The surface covered by this nanobody (VHH) comprised a helix near the N-terminus and a strand near the C-terminus of its target, a bacterial polymerase beta nucleotidyltransferase domain-containing protein. All structures and outcomes described here were computed, not measured.

Target sequence: MVIMENVHQKIDTMVKRIVSEFHPLKIILFGSHACGSANFDSDVDLLIVMDTKGSKRKQAAKIDASLADRDIPLDLIVVTPQEFEQYQDIAGHILYPAVRQGRVLYENSA

Starting nanobody: QVQLVESGGGLVQAGGSLRLSCAASGSISRIYSAGWYRQAPGKQRELVAAILGELNPDYADSVKGRFTLSRDNAKNTVYLQMNSLKPEDTAVYYCNVWYGTDYWGQGTQVTVSS

Modelled complex:
Amino acid sequence: MVIMENVHQKIDTMVKRIVSEFHPLKIILFGSHACGSANFDSDVDLLIVMDTKGSKRKQAAKIDASLADRDIPLDLIVVTPQEFEQYQDIAGHILYPAVRQGRVLYENSA
Amino acid sequence: QVQLVESGGGLVQAGGSLRLSCAASGSISRIYSAGWYRQAPGKQRELVAAILGELNPDYADSVKGRFTLSRDNAKNTVYLQMNSLKPEDTAVYYCNVWYGTDYWGQGTQVTVSS
């Protein structure tokens, strides 16, 4: 018998895999799932704060690909710690609402 | 290395309450993902309650409204407040904390008599 996971368990699984494989500094859930307004078609929106030496878009694609066996829609944004600090207080930037309305799922306390 | 110490189990009459505690020690700075599982004789281990980061705890349907999971990161401890206990809640309860890998407590017996 297959036991079906709820949305929180699916998010937890993805967070654990991201942390284990990519070692981010912080993961923030934002958007409809963070606000409690999500429905079955809503994307899980994750902001990944991590060091990169190259393309953030390529890094996001690597993380997305590593979760290809997921059964829930996922949208990933990768930012560096420097960008996170610089832009989180700028109204109009996507980080502004993510920090204020999002929920921290993981943080490396280094 | 992380060690988990569970406490708070025991024998209680139906309708009573117990509070389980799970203290994490060792190389762990805070708890983001944790939960409680239970296993009755002859049954598979089942999830009772889980918490992930700042999300509200999630509960098995059979315990919703009766059990409350909480976390105290100052003490690296996870709690399960169990109210309105029923004989069907009788099981060994296991704490789970994830910190790079899954860690499990030794289990604590909860017995609910009618």

Numbering is sequential along each chain, without an antibody scheme. The target helix presented H8, D12, K16 and V19, and the strand ran from R103 to E107. Each step mutated the running best, initially the starting nanobody.

## Step 1: CDR1

R30→M replaced a salt bridge partner of target E107, and Y32→F altered a ring lying against target L105, Y106 and E107. The predicted binding outcome was a gain, and both mutations were carried forward. M30 only grazed target S109, while F32 kept the ring's contacts. The salt bridge and hydroxyl seemed dispensable, although neither mutation could be credited alone.

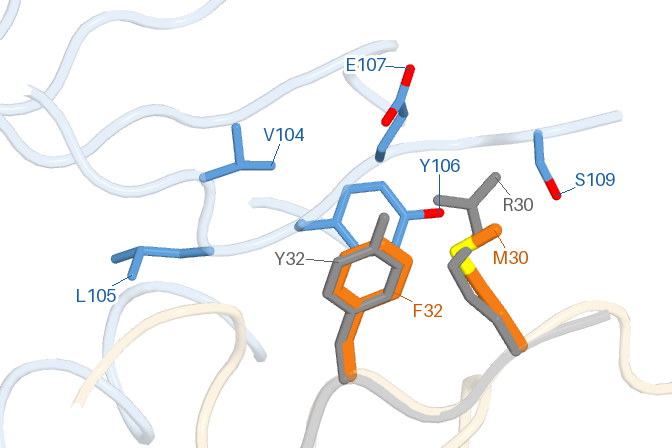
Y32→F and R30→M near target V104 to E107 and S109, with old side chains gray, new ones orange and target residues blue. Only one of the repeated predictions is pictured each time, with dashes for its possible hydrogen bonds; the description keeps to bonds found in a majority of the models.

## Step 2: CDR1 and CDR2

S33→K replaced a hydrogen-bond partner of target D12. E54→A shortened a residue that packed against target R103 and V104 and hydrogen-bonded to the V104 backbone. The pair produced much looser predicted binding than the running best. No reliable pose emerged, leaving the cause unresolved.

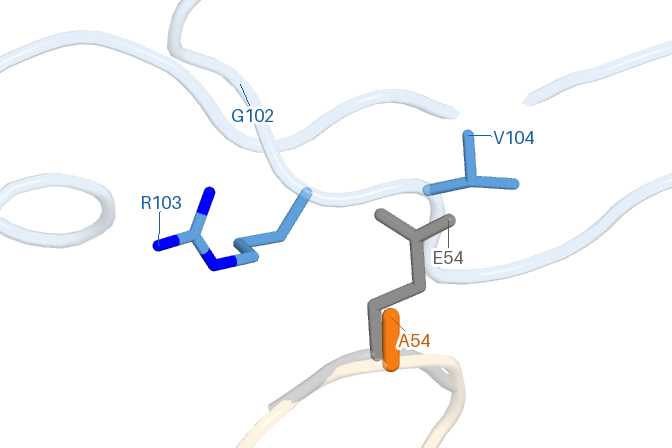
E54→A, overlaid on the earlier pose, beside target G102, R103 and V104.

## Step 3: CDR2

L55→I altered a residue resting on target H8, R103 and L105, and D58→T one that hydrogen-bonded to target N6 and touched H8. There was reason to expect weaker binding. I55 lost R103 and T58 lost N6, although binder L52 gained a backbone hydrogen bond to target H8. The shorter reach of both β-branched side chains may have been responsible.

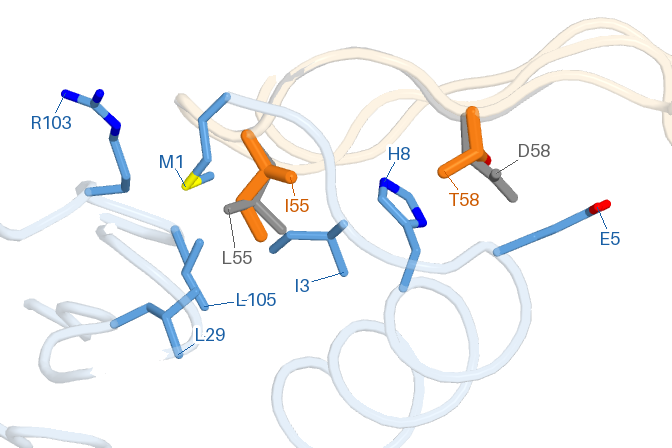
L55→I and D58→T with target residues including H8, L29, R103 and L105.

## Step 4: CDR3

Y99→E placed an acid where the tyrosine had no steady target contact. In its presence, modelled binding appeared diminished. E99 brushed target Y106 and binder W98 gained packing on target V15 and Y106, but binder F32 lost target L105. That rearrangement may have cost more than it returned.

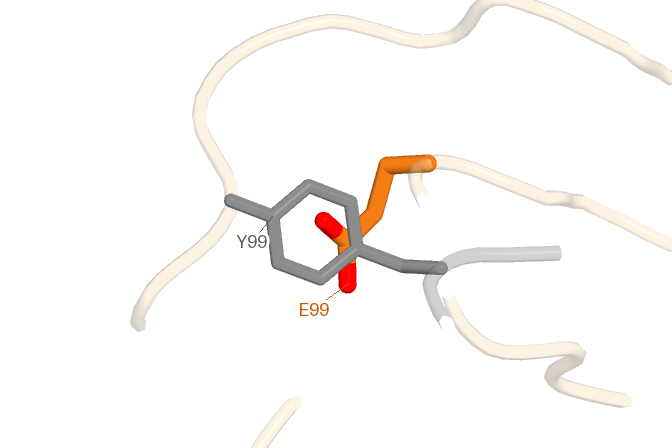
Y99→E, with no target residue close enough to be drawn.

## Step 5: CDR2

E54→S shortened the residue lying along target R103 and V104. The modelled complex appeared much less stable than the running best. S54 kept the hydrogen bonds to the V104 backbone and added one to R103, and binder D58 gained one to target H8, but packing at position 54 vanished. Glutamate's length, and perhaps its charge beside R103, therefore seemed important.

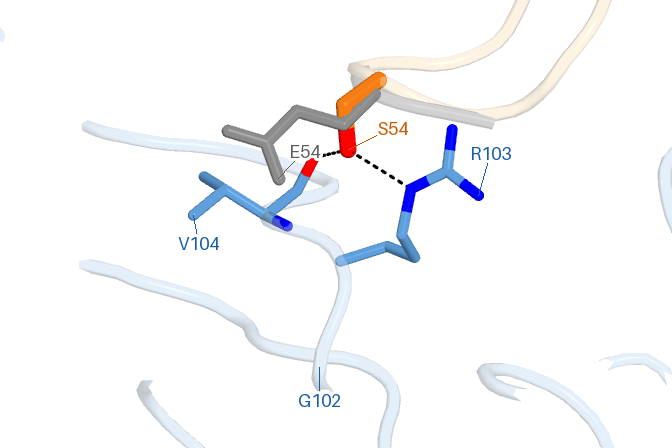
E54→S beside target G102, R103 and V104.

## Step 6: CDR1

M30→N changed a residue grazing target S109, and S33→G removed the hydroxyl bonded to target D12. Predicted affinity came out far behind the running best. Neither new residue held a steady contact. Binder W98 gained target Y106, but binder F32, L52 and L55 lost target L105, I11 and H8, respectively, suggesting that a more flexible CDR1 loosened the wider interface.

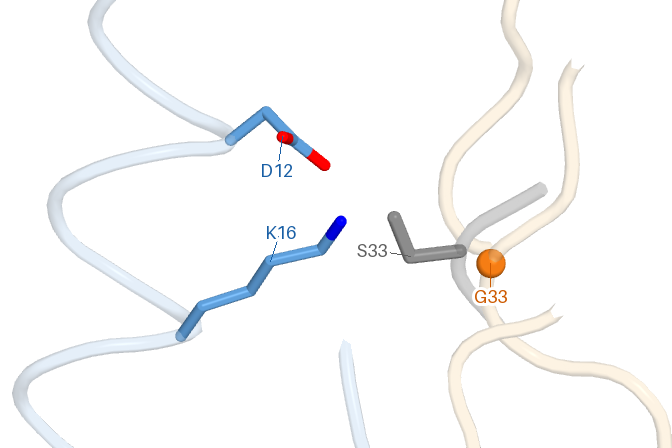
S33→G near target D12 and K16.

## Step 7: CDR2 and CDR3

E54→G removed the side chain against target R103 and V104, while W98→Y shrank the ring on target K16 and V19. The computed outcome was a large loss, with no dependable pose. Losing glutamate could have sufficed, given step 5, so tyrosine's effect remained unknown.

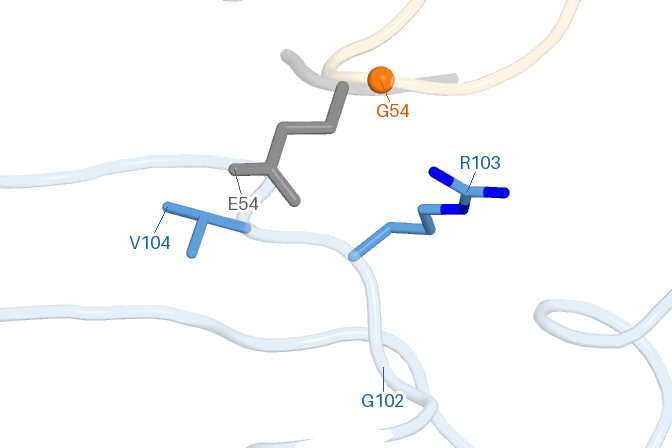
E54→G beside target G102, R103 and V104.

## Step 8: CDR1 and CDR2

S33→H enlarged the partner of target D12, and D58→G removed the side chain contacting target N6 and H8. Together they produced far looser predicted binding. H33 bonded to target D12 and the L105 backbone and packed on V15 and K16, whereas G58 merely skimmed target I3 and M4. The pose shifted, with binder F32 gaining target V104 and binder L52 losing target L105. Added bulk or the lost D58 anchor could have caused the shift.

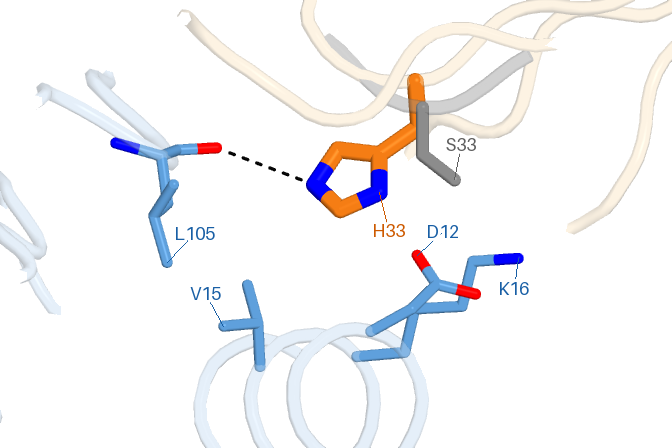
S33→H among target D12, V15, K16 and L105.

## Step 9: CDR2

L55→D put a charge where leucine contacted target H8, R103 and L105. Binding was expected to be much weaker, and the binder could not be placed with confidence. Aspartate probably could not replace leucine's nonpolar packing, even with R103 nearby.

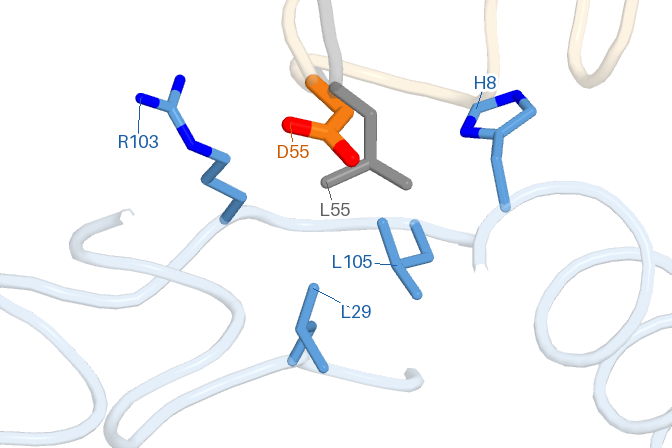
L55→D among target H8, L29, R103 and L105.

## Step 10: CDR1

S33→I exchanged the hydroxyl bonded to target D12 for a branched hydrocarbon. Modelled binding appeared enhanced, and the mutation joined the running best. I33 packed against target K16, presumably along its aliphatic stem. A compact nonpolar group seemed to be worth more here than the hydrogen bond.

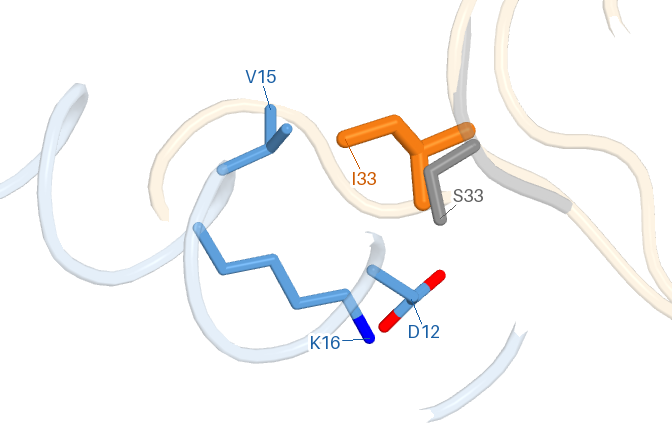
S33→I near target D12, V15 and K16.

## Step 11: CDR2 and CDR3

L55→F enlarged the residue against target H8, R103 and L105, and D102→Y replaced a binder acid then only just touching target K16. The predicted complex appeared far less stable than the running best and had no trustworthy pose. Crowding at position 55 or the lost charge could have been responsible.

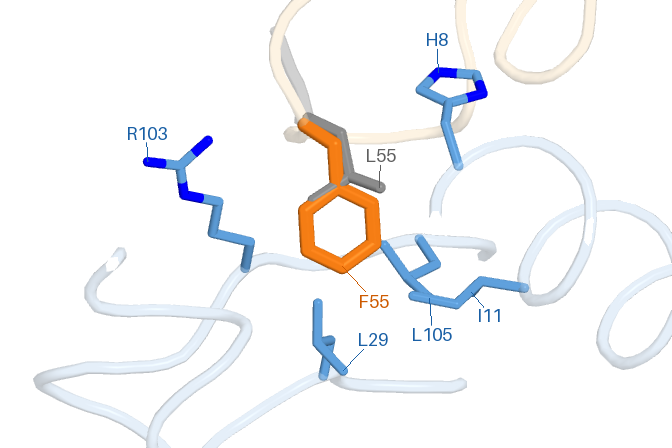
L55→F, overlaid on the earlier pose, among target H8, I11, L29, R103 and L105.

## Step 12: CDR2

P57→K replaced a proline without steady target contact, and D58→R reversed the charge of a residue resting on target H8. Computed affinity came out far behind, and no convincing pose was found. Without new contacts to inspect, added positive charge and lost proline rigidity both remained possible causes.

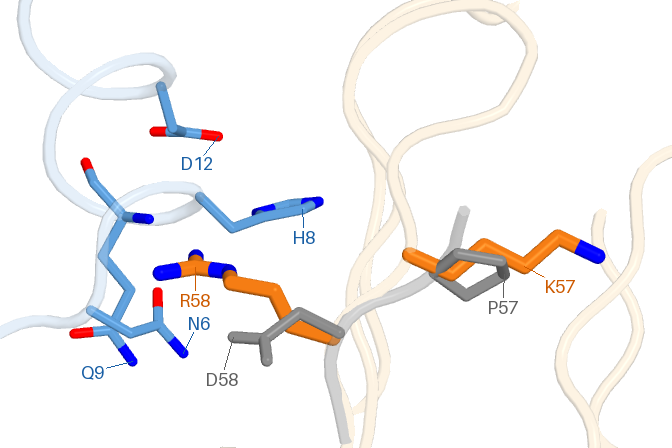
D58→R and P57→K, overlaid on the earlier pose, near target N6, H8, Q9 and D12.

## Step 13: CDR3

W98→F reduced the ring on target K16 and V19, and Y99→E replaced a tyrosine still lacking steady contact. The predicted outcome was a gain, and both were carried forward. F98 retained the packing and E99 hydrogen-bonded to target Y106. Binder G100 gained a backbone hydrogen bond to target S20, and binder D102 formed a salt bridge with target K16. Because Y99→E alone had lost ground in step 4, the smaller ring, or the I33 acquired since, may have let the loop settle differently.

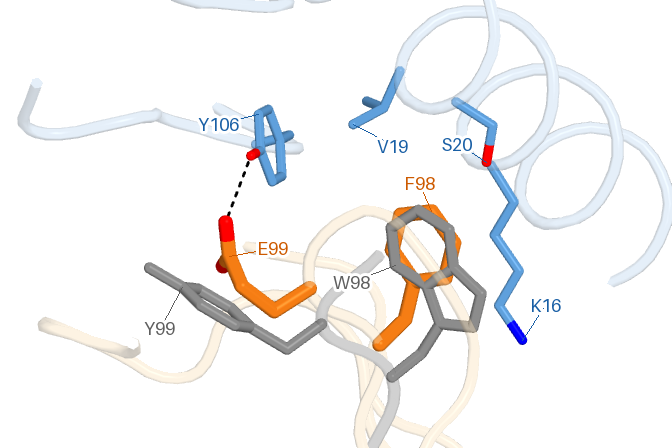
W98→F and Y99→E near target K16, V19, S20 and Y106.

## Step 14: CDR2

I51→L altered a residue grazing target H8, and G53→T added a side chain where glycine lightly touched target V104 and L105. The pair produced much looser predicted binding, without a reliable pose. Position 53 may have needed glycine's small size or backbone freedom, although it was not tested alone.

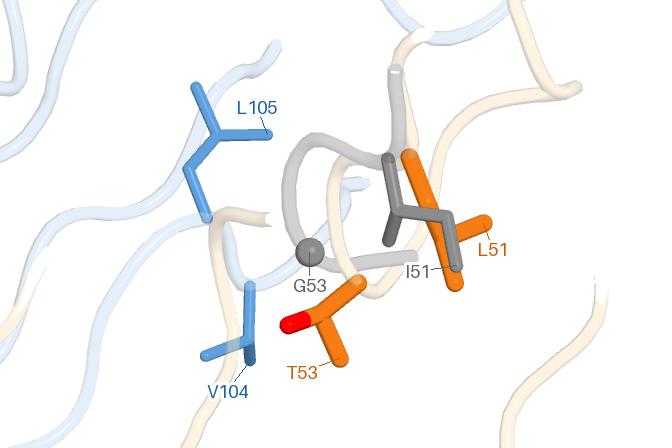
G53→T and I51→L near target V104 and L105.

## Step 15: CDR1 and CDR2

F32→L removed the ring spanning target V104 to E107, and G53→R introduced a long side chain beside target V104 and L105. There was reason to expect far weaker binding. The pose was again uncertain, consistent with little room at position 53, although the lost ring may also have contributed.

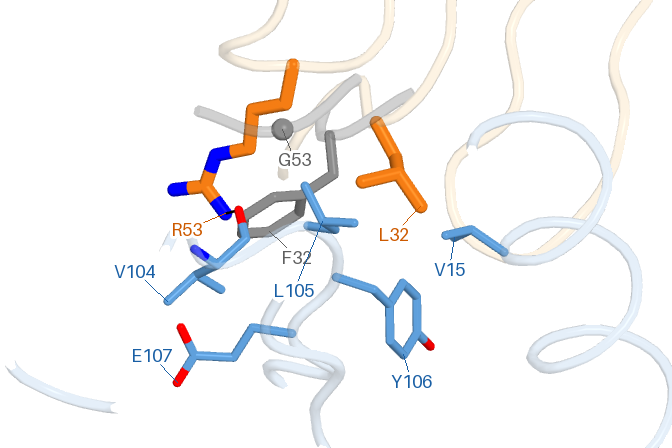
F32→L and G53→R near target V15 and V104 to E107.

## Step 16: CDR1 and CDR2

I33→G removed light contacts with target D12, V15, K16, L105 and Y106, while L55→I reshaped the residue packed on target H8, L29, R103 and L105. Predicted binding appeared greatly diminished, with no credible pose. Both substitutions had featured in earlier losing pairs, and either could have undermined the packing.

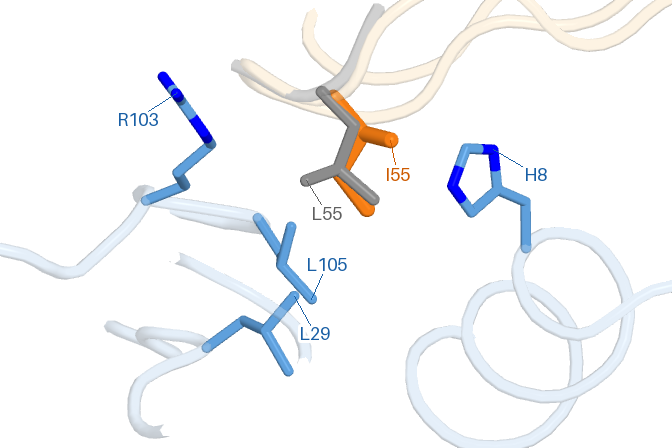
L55→I among target H8, L29, R103 and L105.

## Step 17: CDR2

N56→H changed a residue in marginal contact with target H8. The modelled complex appeared about as stable as the running best, which was retained. H56 made the same faint contact, suggesting a peripheral position.

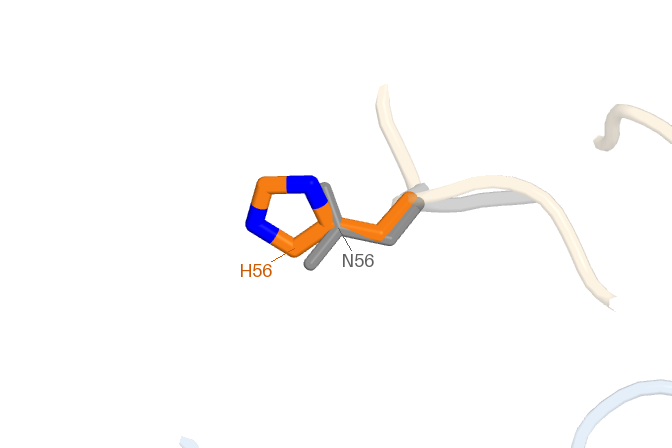
N56→H, with no target residue close enough to be drawn.

## The final design

The best design overall came from step 13 and carried R30→M, Y32→F, S33→I, W98→F and Y99→E. It was predicted to bind far better than the starting nanobody, with a confidently modelled interface.

Final nanobody: QVQLVESGGGLVQAGGSLRLSCAASGSISMIFIAGWYRQAPGKQRELVAAILGELNPDYADSVKGRFTLSRDNAKNTVYLQMNSLKPEDTAVYYCNVFEGTDYWGQGTQVTVSS

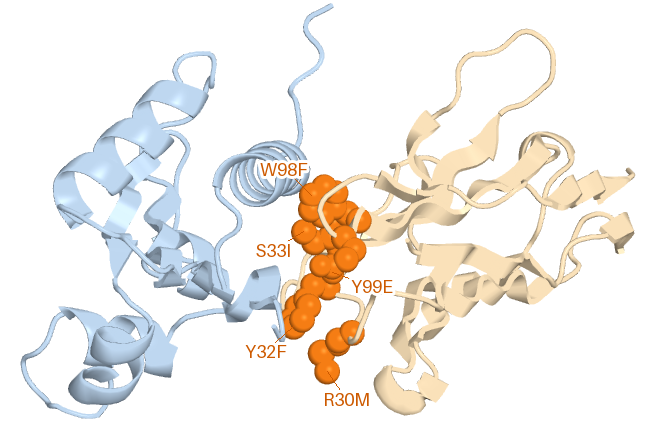
The final complex, with the target pale blue, the binder pale orange and side chains differing from the start as orange spheres.

The predictions favored a CDR2 fitted closely between the target's helix and strand. Binder L52 and L55 supplied aliphatic packing around target H8 and L105, while binder E54 combined backbone pairing at target V104 with a long side chain against R103. On either side, the favored design had an aromatic ring at binder position 32 along the strand, a compact nonpolar residue at 33, and phenylalanine at 98 against target K16 and V19. Binder acids D58, E99 and D102 met target N6, Y106 and K16, respectively, although E99 was favored only alongside I33 and F98.

The clearest changes to avoid were shortening binder E54 and making L55 acidic. On evidence from paired mutations only, the predictions also disfavored reshaping L55, placing glycine at 33, adding a side chain at 53 and replacing D58.